# Tuning a minibinder against a bacterial putative acetyltransferase

The target is a putative acetyltransferase from bacteria.

Target sequence: MTLNIQLANFDDPALSIFLEEHLADMAPHSPLESQHALDLSALRQPTVQLWVAWKEQRIAGTCALAVLTPGHEELKSMRTDPDFRGQGIASQLLHHVLATARARKVDRISLETGSMEFFAPARALYKKHGFDQCQPFGSYIEDTHSHYMTRTLHPEPTSR

Starting binder sequence: MKKKYKYTLTMEFGAGIARHYFKDKDGELLAKILVPLPIDATKEEIKEAEEEAIKQFDELMSQ

Predicted complex (target, then binder):
Amino acid sequence: MTLNIQLANFDDPALSIFLEEHLADMAPHSPLESQHALDLSALRQPTVQLWVAWKEQRIAGTCALAVLTPGHEELKSMRTDPDFRGQGIASQLLHHVLATARARKVDRISLETGSMEFFAPARALYKKHGFDQCQPFGSYIEDTHSHYMTRTLHPEPTSR
Amino acid sequence: MKKKYKYTLTMEFGAGIARHYFKDKDGELLAKILVPLPIDATKEEIKEAEEEAIKQFDELMSQ
Repeated sequence: MTLNIQLANFDDPALSIFLEEHLADMAPHSPLESQHALDLSALRQPTVQLWVAWKEQRIAGTCALAVLTPGHEELKSMRTDPDFRGQGIASQLLHHVLATARARKVDRISLETGSMEFFAPARALYKKHGFDQCQPFGSYIEDTHSHYMTRTLHPEPTSR
Repeated sequence: MKKKYKYTLTMEFGAGIARHYFKDKDGELLAKILVPLPIDATKEEIKEAEEEAIKQFDELMSQ
């Protein structure tokens, strides 16, 4: 069964349901206010492209590219539905968004994942797609729990 | 002895990590806590990660 990867239609209730199920909403603890966790306005900004993977009528995952500076974008909001485990959803999403970024002449994509052993599969996924460790980018700072990765979309000239 | 803080909690997903932001009523950042969460996390795992972030926040603020 083939994935159909499209830009998000925020008027589609299936997307709202998926994002709600895959974004934590805080139940109030002692005086905690509810409902700041699902703020879709950031994903609707014109500098953000949210890509949605569909398997027929179901959403299998999402992945976003957000502009950091001209020619440099961040990959974020990578989520897949656990019902589609083992079907390469994340790899196919990643391949697609990198291809669209290359077509848009984006020079570099960067991302944040985790540094602990728990995140080794995620780091391996990105490594397989050409990402390597980098320094913090944008407004990120060094954090021992964070593992920053980057790749160019245009191979650098081989140098001697 | 231990205090409970009033806060608003939000979460952001990166590319395989979750960040939990604890802010006061004025929007000032009290803590940023990172908790392991796979990209294919279930709704239950997301809730458990949130509970873990709150536990770490309570411990941090009680020191």

Every structure and binding outcome here is a computational prediction, and none comes from an assay.

## The binder's loops and first strand

Round 1 pairs A15L with E50A. The binder's loop residue A15 rests against target L111 and Y126, and its backbone hydrogen-bonds to target E112, T113 and Y126. E50, on the binder's helix, only grazes target D25. Predicted binding is reduced, so the starting design remains the incumbent, the best so far. The variant has no reliable pose, and the mutations' effects cannot be separated.

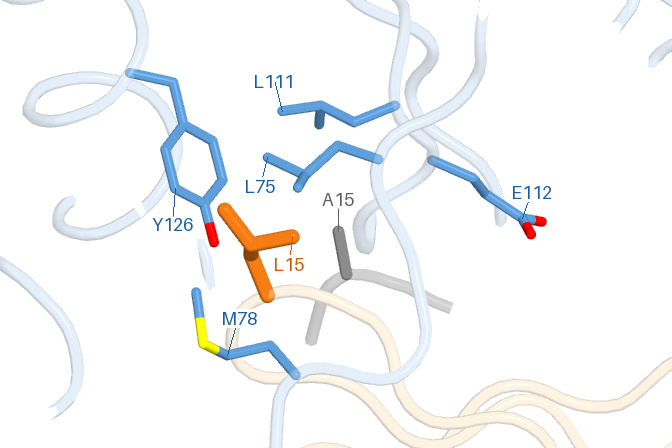
A15L, with the old side chain in gray, the new in orange, and target L75, M78, L111, E112 and Y126 in blue. These views use one predicted model apiece and draw its polar contacts as dashes; the text goes by what most predictions agree on, which may be fewer bonds.

Round 2 combines A15L with E45K, reversing a charge that forms a salt bridge with target R85. The pair is expected to reduce affinity, again without a dependable pose. Leucine is common to both rounds, though lysine could also repel the arginine.

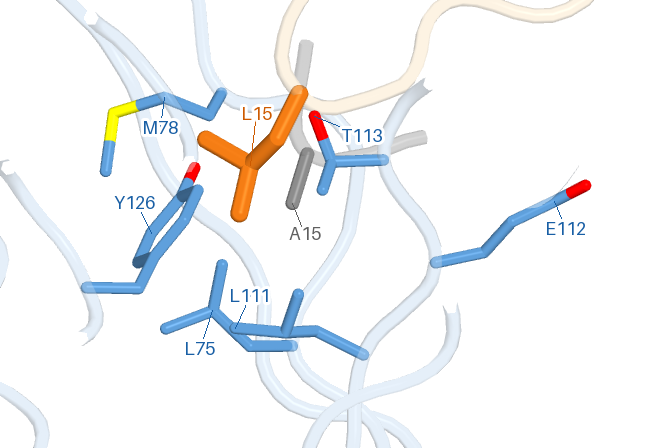
A15L overlaid on the earlier pose, near target L111, T113 and Y126.

Round 3 tries L9W and P36Y. The binder's L9 brushes target H36 and A37, while its P36 lies against target M116, F118 and F119. Predicted binding is reduced. No clear binding mode emerges, and either aromatic ring might be too bulky.

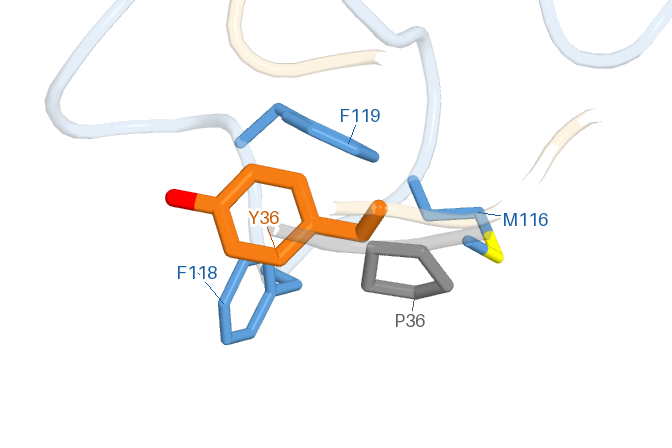
P36Y overlaid on the earlier pose, beside target M116, F118 and F119.

Round 4 brings T8V, at a strand position that skims target E33, and A15D, beside target L111 and Y126. Together they are expected to reduce affinity. The pose is uncertain, but burying a charge among hydrophobic side chains is a plausible cost.

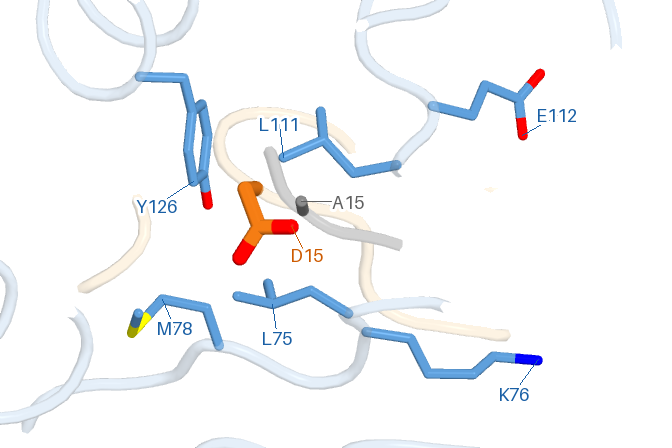
A15D among target M78, L111, E112 and Y126.

Round 5 makes L9I alone, altering the leucine that lightly touches target H36 and A37. Predicted binding is essentially unchanged, and the incumbent stays. Isoleucine adds only glancing contacts with target D25 and Q35, suggesting that neither side chain contributes much.

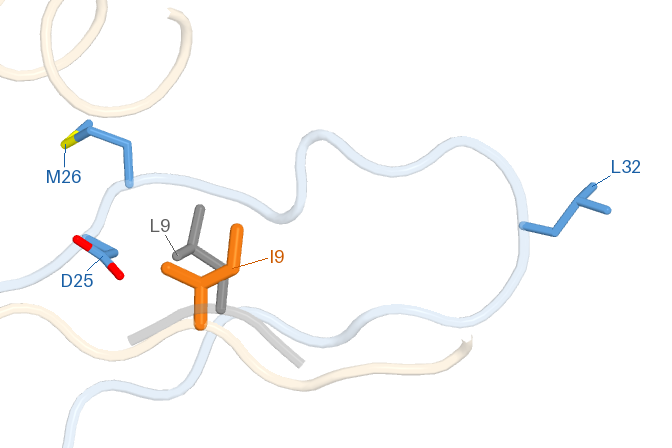
L9I near target D25, M26 and L32.

Round 6 introduces T10H at a strand position with no lasting target contact. Predicted binding is improved, making this the new incumbent. Histidine settles against target D39, and the binder's G16 gains a backbone hydrogen bond with target G114, although some packing is lost elsewhere. The larger side chain probably reaches a surface that threonine cannot.

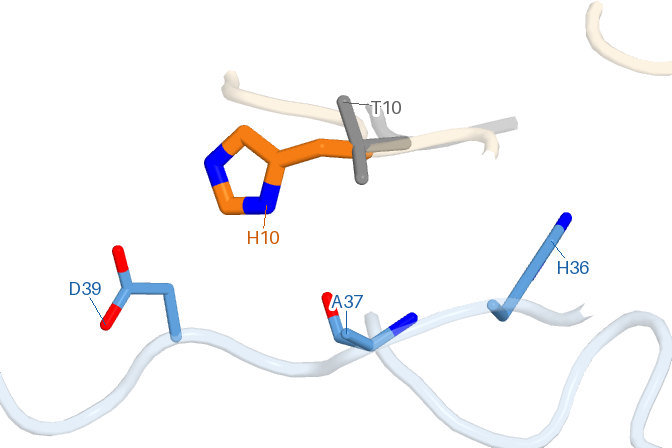
T10H beside target H36, A37 and D39.

## The central loop, second strand and helix

Round 7 tests A15S, adding a hydroxyl to the methyl group facing target L111 and Y126. This is expected to reduce affinity sharply, and no trustworthy pose remains. Since the mutation stands alone, it implicates position 15 directly: the site seems to tolerate little extra size or polarity.

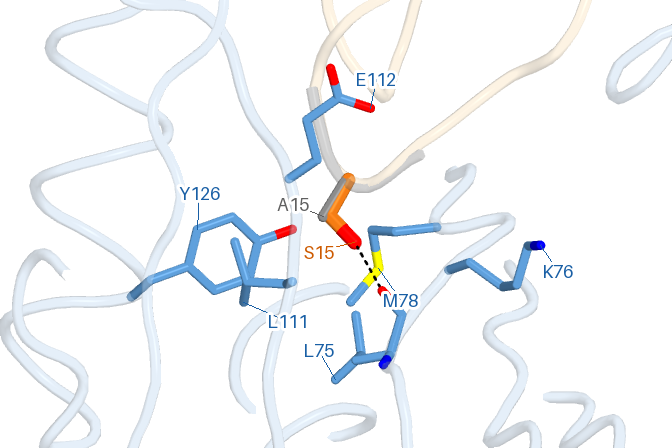
A15S among target L75, M78, L111 and Y126.

Round 8 joins A15I, at that same site, to R19L. The binder's R19 forms salt bridges with target E74 and E112 and a hydrogen bond with target Y140. Predicted binding is greatly reduced. With no reliable pose to inspect, crowding by the branched isoleucine and lost charge pairing are both candidate causes.

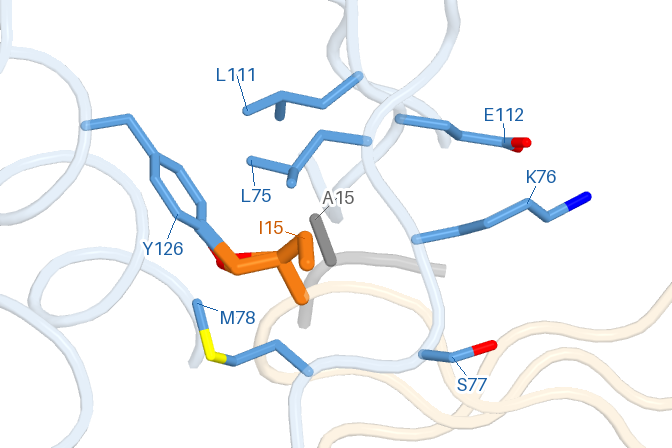
A15I surrounded by target L75, M78, L111 and Y126.

Round 9 makes E50R, replacing a glutamate that in the incumbent hydrogen-bonds to target H36. The mutation is expected to enhance affinity and is carried forward. Arginine leans on that histidine and hydrogen-bonds to the backbone of target D25. The benefit may come from these contacts or simply from removing a negative charge near an aspartate.

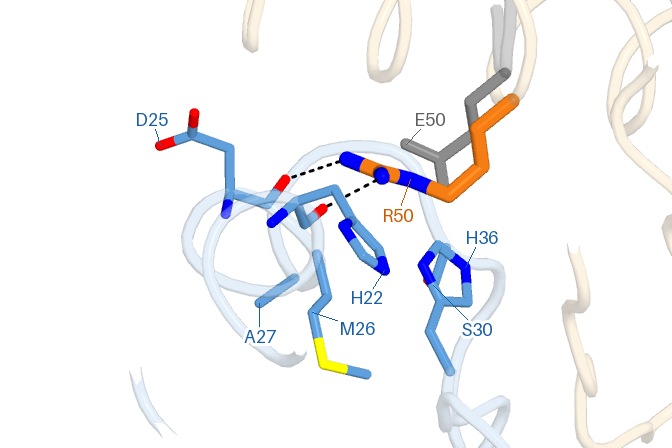
E50R near target D25, M26 and H36.

Round 10 tries G14E. The binder's glycine holds target S77 and M78 through backbone hydrogen bonds alone. Predicted binding is reduced. Glutamate keeps those bonds and pairs with target K76, but it also approaches the acidic target E74 and E112. The pose shifts, and the binder's E12 and R19 each lose a salt bridge, so the electrostatic costs probably outweigh the gain.

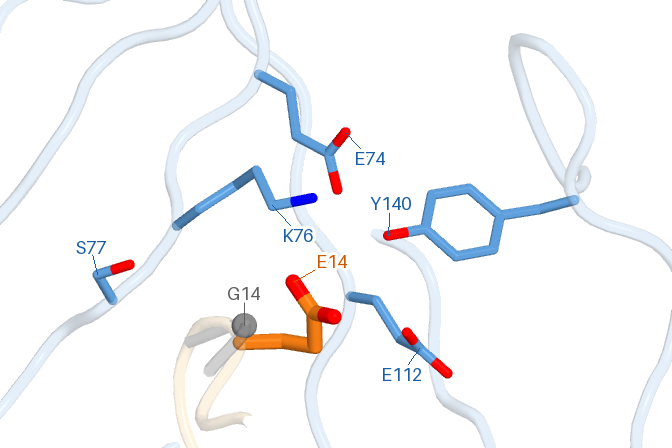
G14E facing target E74, K76 and E112.

## Both loops and the flanking strands

Round 11 combines R19N with I39T. The binder's R19 pairs with target E74 and E112, while its I39 contacts target M78 and shares a backbone hydrogen bond with target T80. The combination is expected to reduce affinity. Threonine keeps both contacts, whereas asparagine offers just a hydrogen bond to target E112. Lost salt bridges, a less hydrophobic position 39, or both could be responsible.

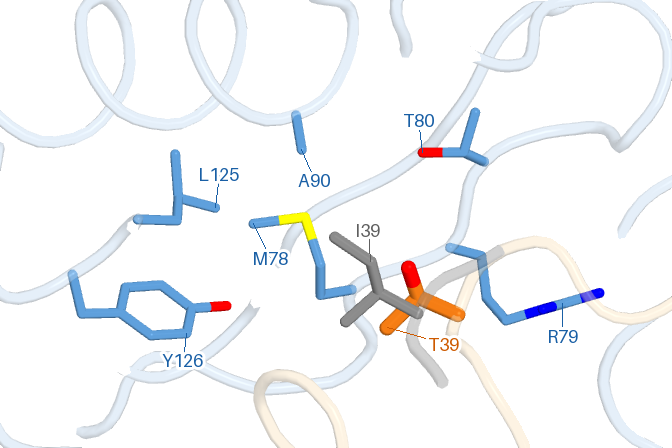
I39T beside target M78, R79 and T80.

Round 12 swaps two binder residues with I17R and R19I. The old isoleucine lies against target E112, T113 and S146, and the old arginine bridges the two target glutamates. Predicted binding is strongly reduced. The binder's new R17 pairs with target E112, but its I19 hardly reaches the target, and backbone bonds to target Q35 and G114 disappear. Where the charge sits appears to matter, since the overall composition is the same.

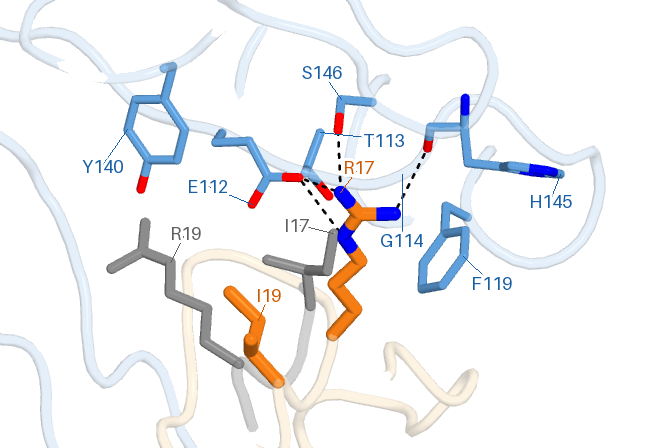
I17R and R19I with target E112, F119, Y140 and S146.

Round 13 makes P38I, where proline rests on target F118 and F119. The change is expected to reduce affinity. Isoleucine retains both contacts and adds a backbone hydrogen bond to target R79, so the contacts do not explain the loss. Proline's ring may help hold the loop in shape.

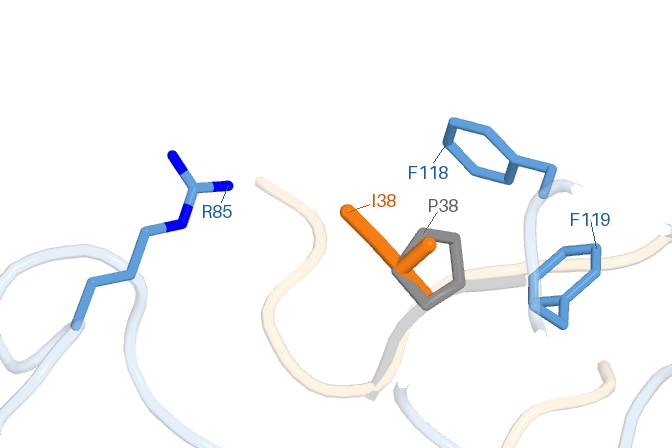
P38I near target R85, F118 and F119.

Round 14 pairs M11L with G14Y. Both old residues bond through their backbones, methionine to target A37 and D39, and glycine to target S77 and M78. Predicted binding is improved, and both mutations enter the incumbent. In a shifted pose, tyrosine keeps glycine's bonds and lies against target K76 and Y140, while leucine only grazes target L23 and D25. An uncharged ring plausibly suits this spot better than glutamate, though neither mutation is tested alone.

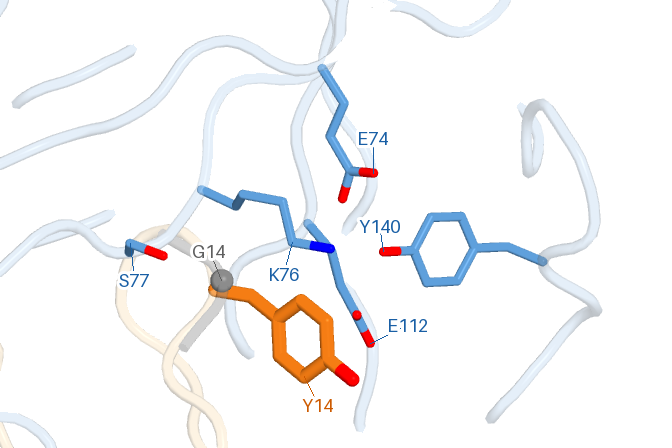
G14Y alongside target K76, E112 and Y140.

## The proline-containing loop

Round 15 tries A41F, at an alanine whose backbone hydrogen-bonds to target R79. Predicted binding stays about the same, so the mutation is not kept. The ring now packs against that arginine in place of the hydrogen bond, perhaps an even trade.

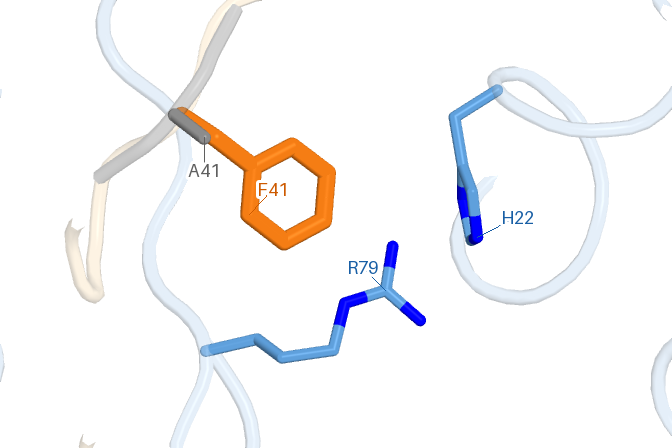
A41F near target H22 and R79.

Round 16 introduces P36K, replacing the proline that sits against target M116 and F118. A large reduction in affinity is expected. Lysine still touches both, but the binder's I39 stops packing against target R79 and T80. A flexible, charged residue on this hydrophobic patch may unsettle the rest of the loop.

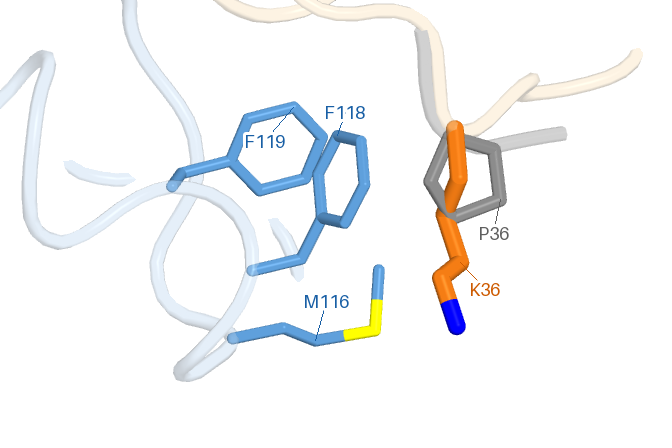
P36K beside target M116, F118 and F119.

Round 17 makes I39V, trimming one carbon from a side chain nestled against target M78, R79 and T80. Predicted binding is reduced. Valine preserves the backbone hydrogen bonds but packs only against the methionine, which suggests that isoleucine's full reach matters.

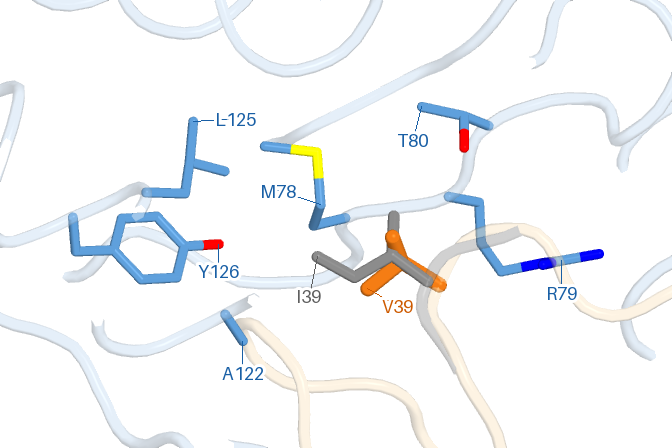
I39V among target M78, R79, T80 and L125.

## The edges of the interface

Round 18 tests R50A. In the current incumbent, this arginine makes only slight contact with target H29. Predicted binding is effectively unchanged, and arginine is retained. Alanine rests against target M26. Its similar showing hints that the gain in round 9 owes more to removing glutamate than to adding arginine, although the pose has since shifted.

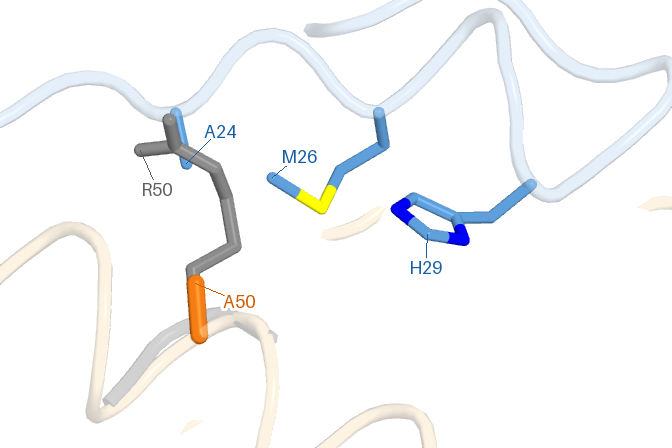
R50A near target A24, M26 and H29.

Round 19 makes Y7R, at a tyrosine that touches target S30 and bonds to it through the backbone. The mutation is expected to leave affinity about the same, and the incumbent stands. Arginine finds no stable partner, so the original contact is probably dispensable.

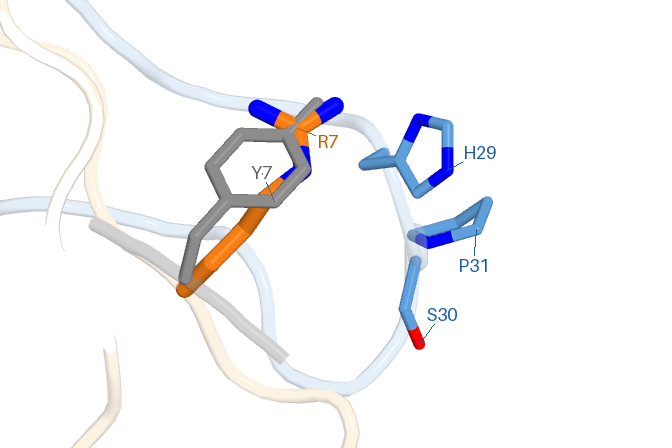
Y7R near target H29, S30 and P31.

## The whole interface

The best design is the incumbent from round 14, carrying T10H, M11L, G14Y and E50R. Its predicted binding is greatly improved over the start, and its interface is modelled with confidence.

Final binder sequence: MKKKYKYTLHLEFYAGIARHYFKDKDGELLAKILVPLPIDATKEEIKEAREEAIKQFDELMSQ

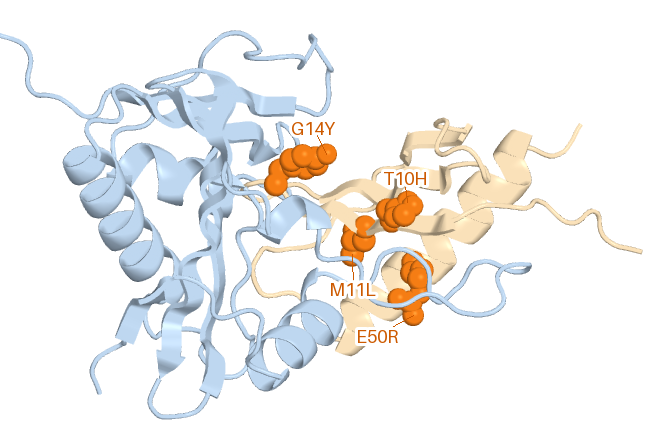
The final complex, with the target in pale blue, the binder in pale orange and side chains that differ from the start as orange spheres.

The predictions favor a binder whose residues 13 to 15 make backbone hydrogen bonds with target S77, M78 and E112. Position 15 wants a small, nonpolar alanine against target L111 and Y126: every variant replacing it has reduced predicted binding, though only serine is tested alone. Position 14 has room for tyrosine against target K76 and Y140, but disfavors glutamate. Paired mutations support keeping isoleucine at 17 and arginine at 19, next to the target's acidic residues.

In the other loop, the predictions favor prolines at 36 and 38 against the hydrophobic patch around target F118, and isoleucine at 39 against target M78 to T80. Histidine is preferred to threonine at 10, and either arginine or alanine serves at 50, while the single changes at 7, 9 and 41 make little difference. The changes to avoid, on this computed evidence, are enlarging the binder's A15, placing negative charge near target acids, replacing the loop prolines and shortening the binder's I39.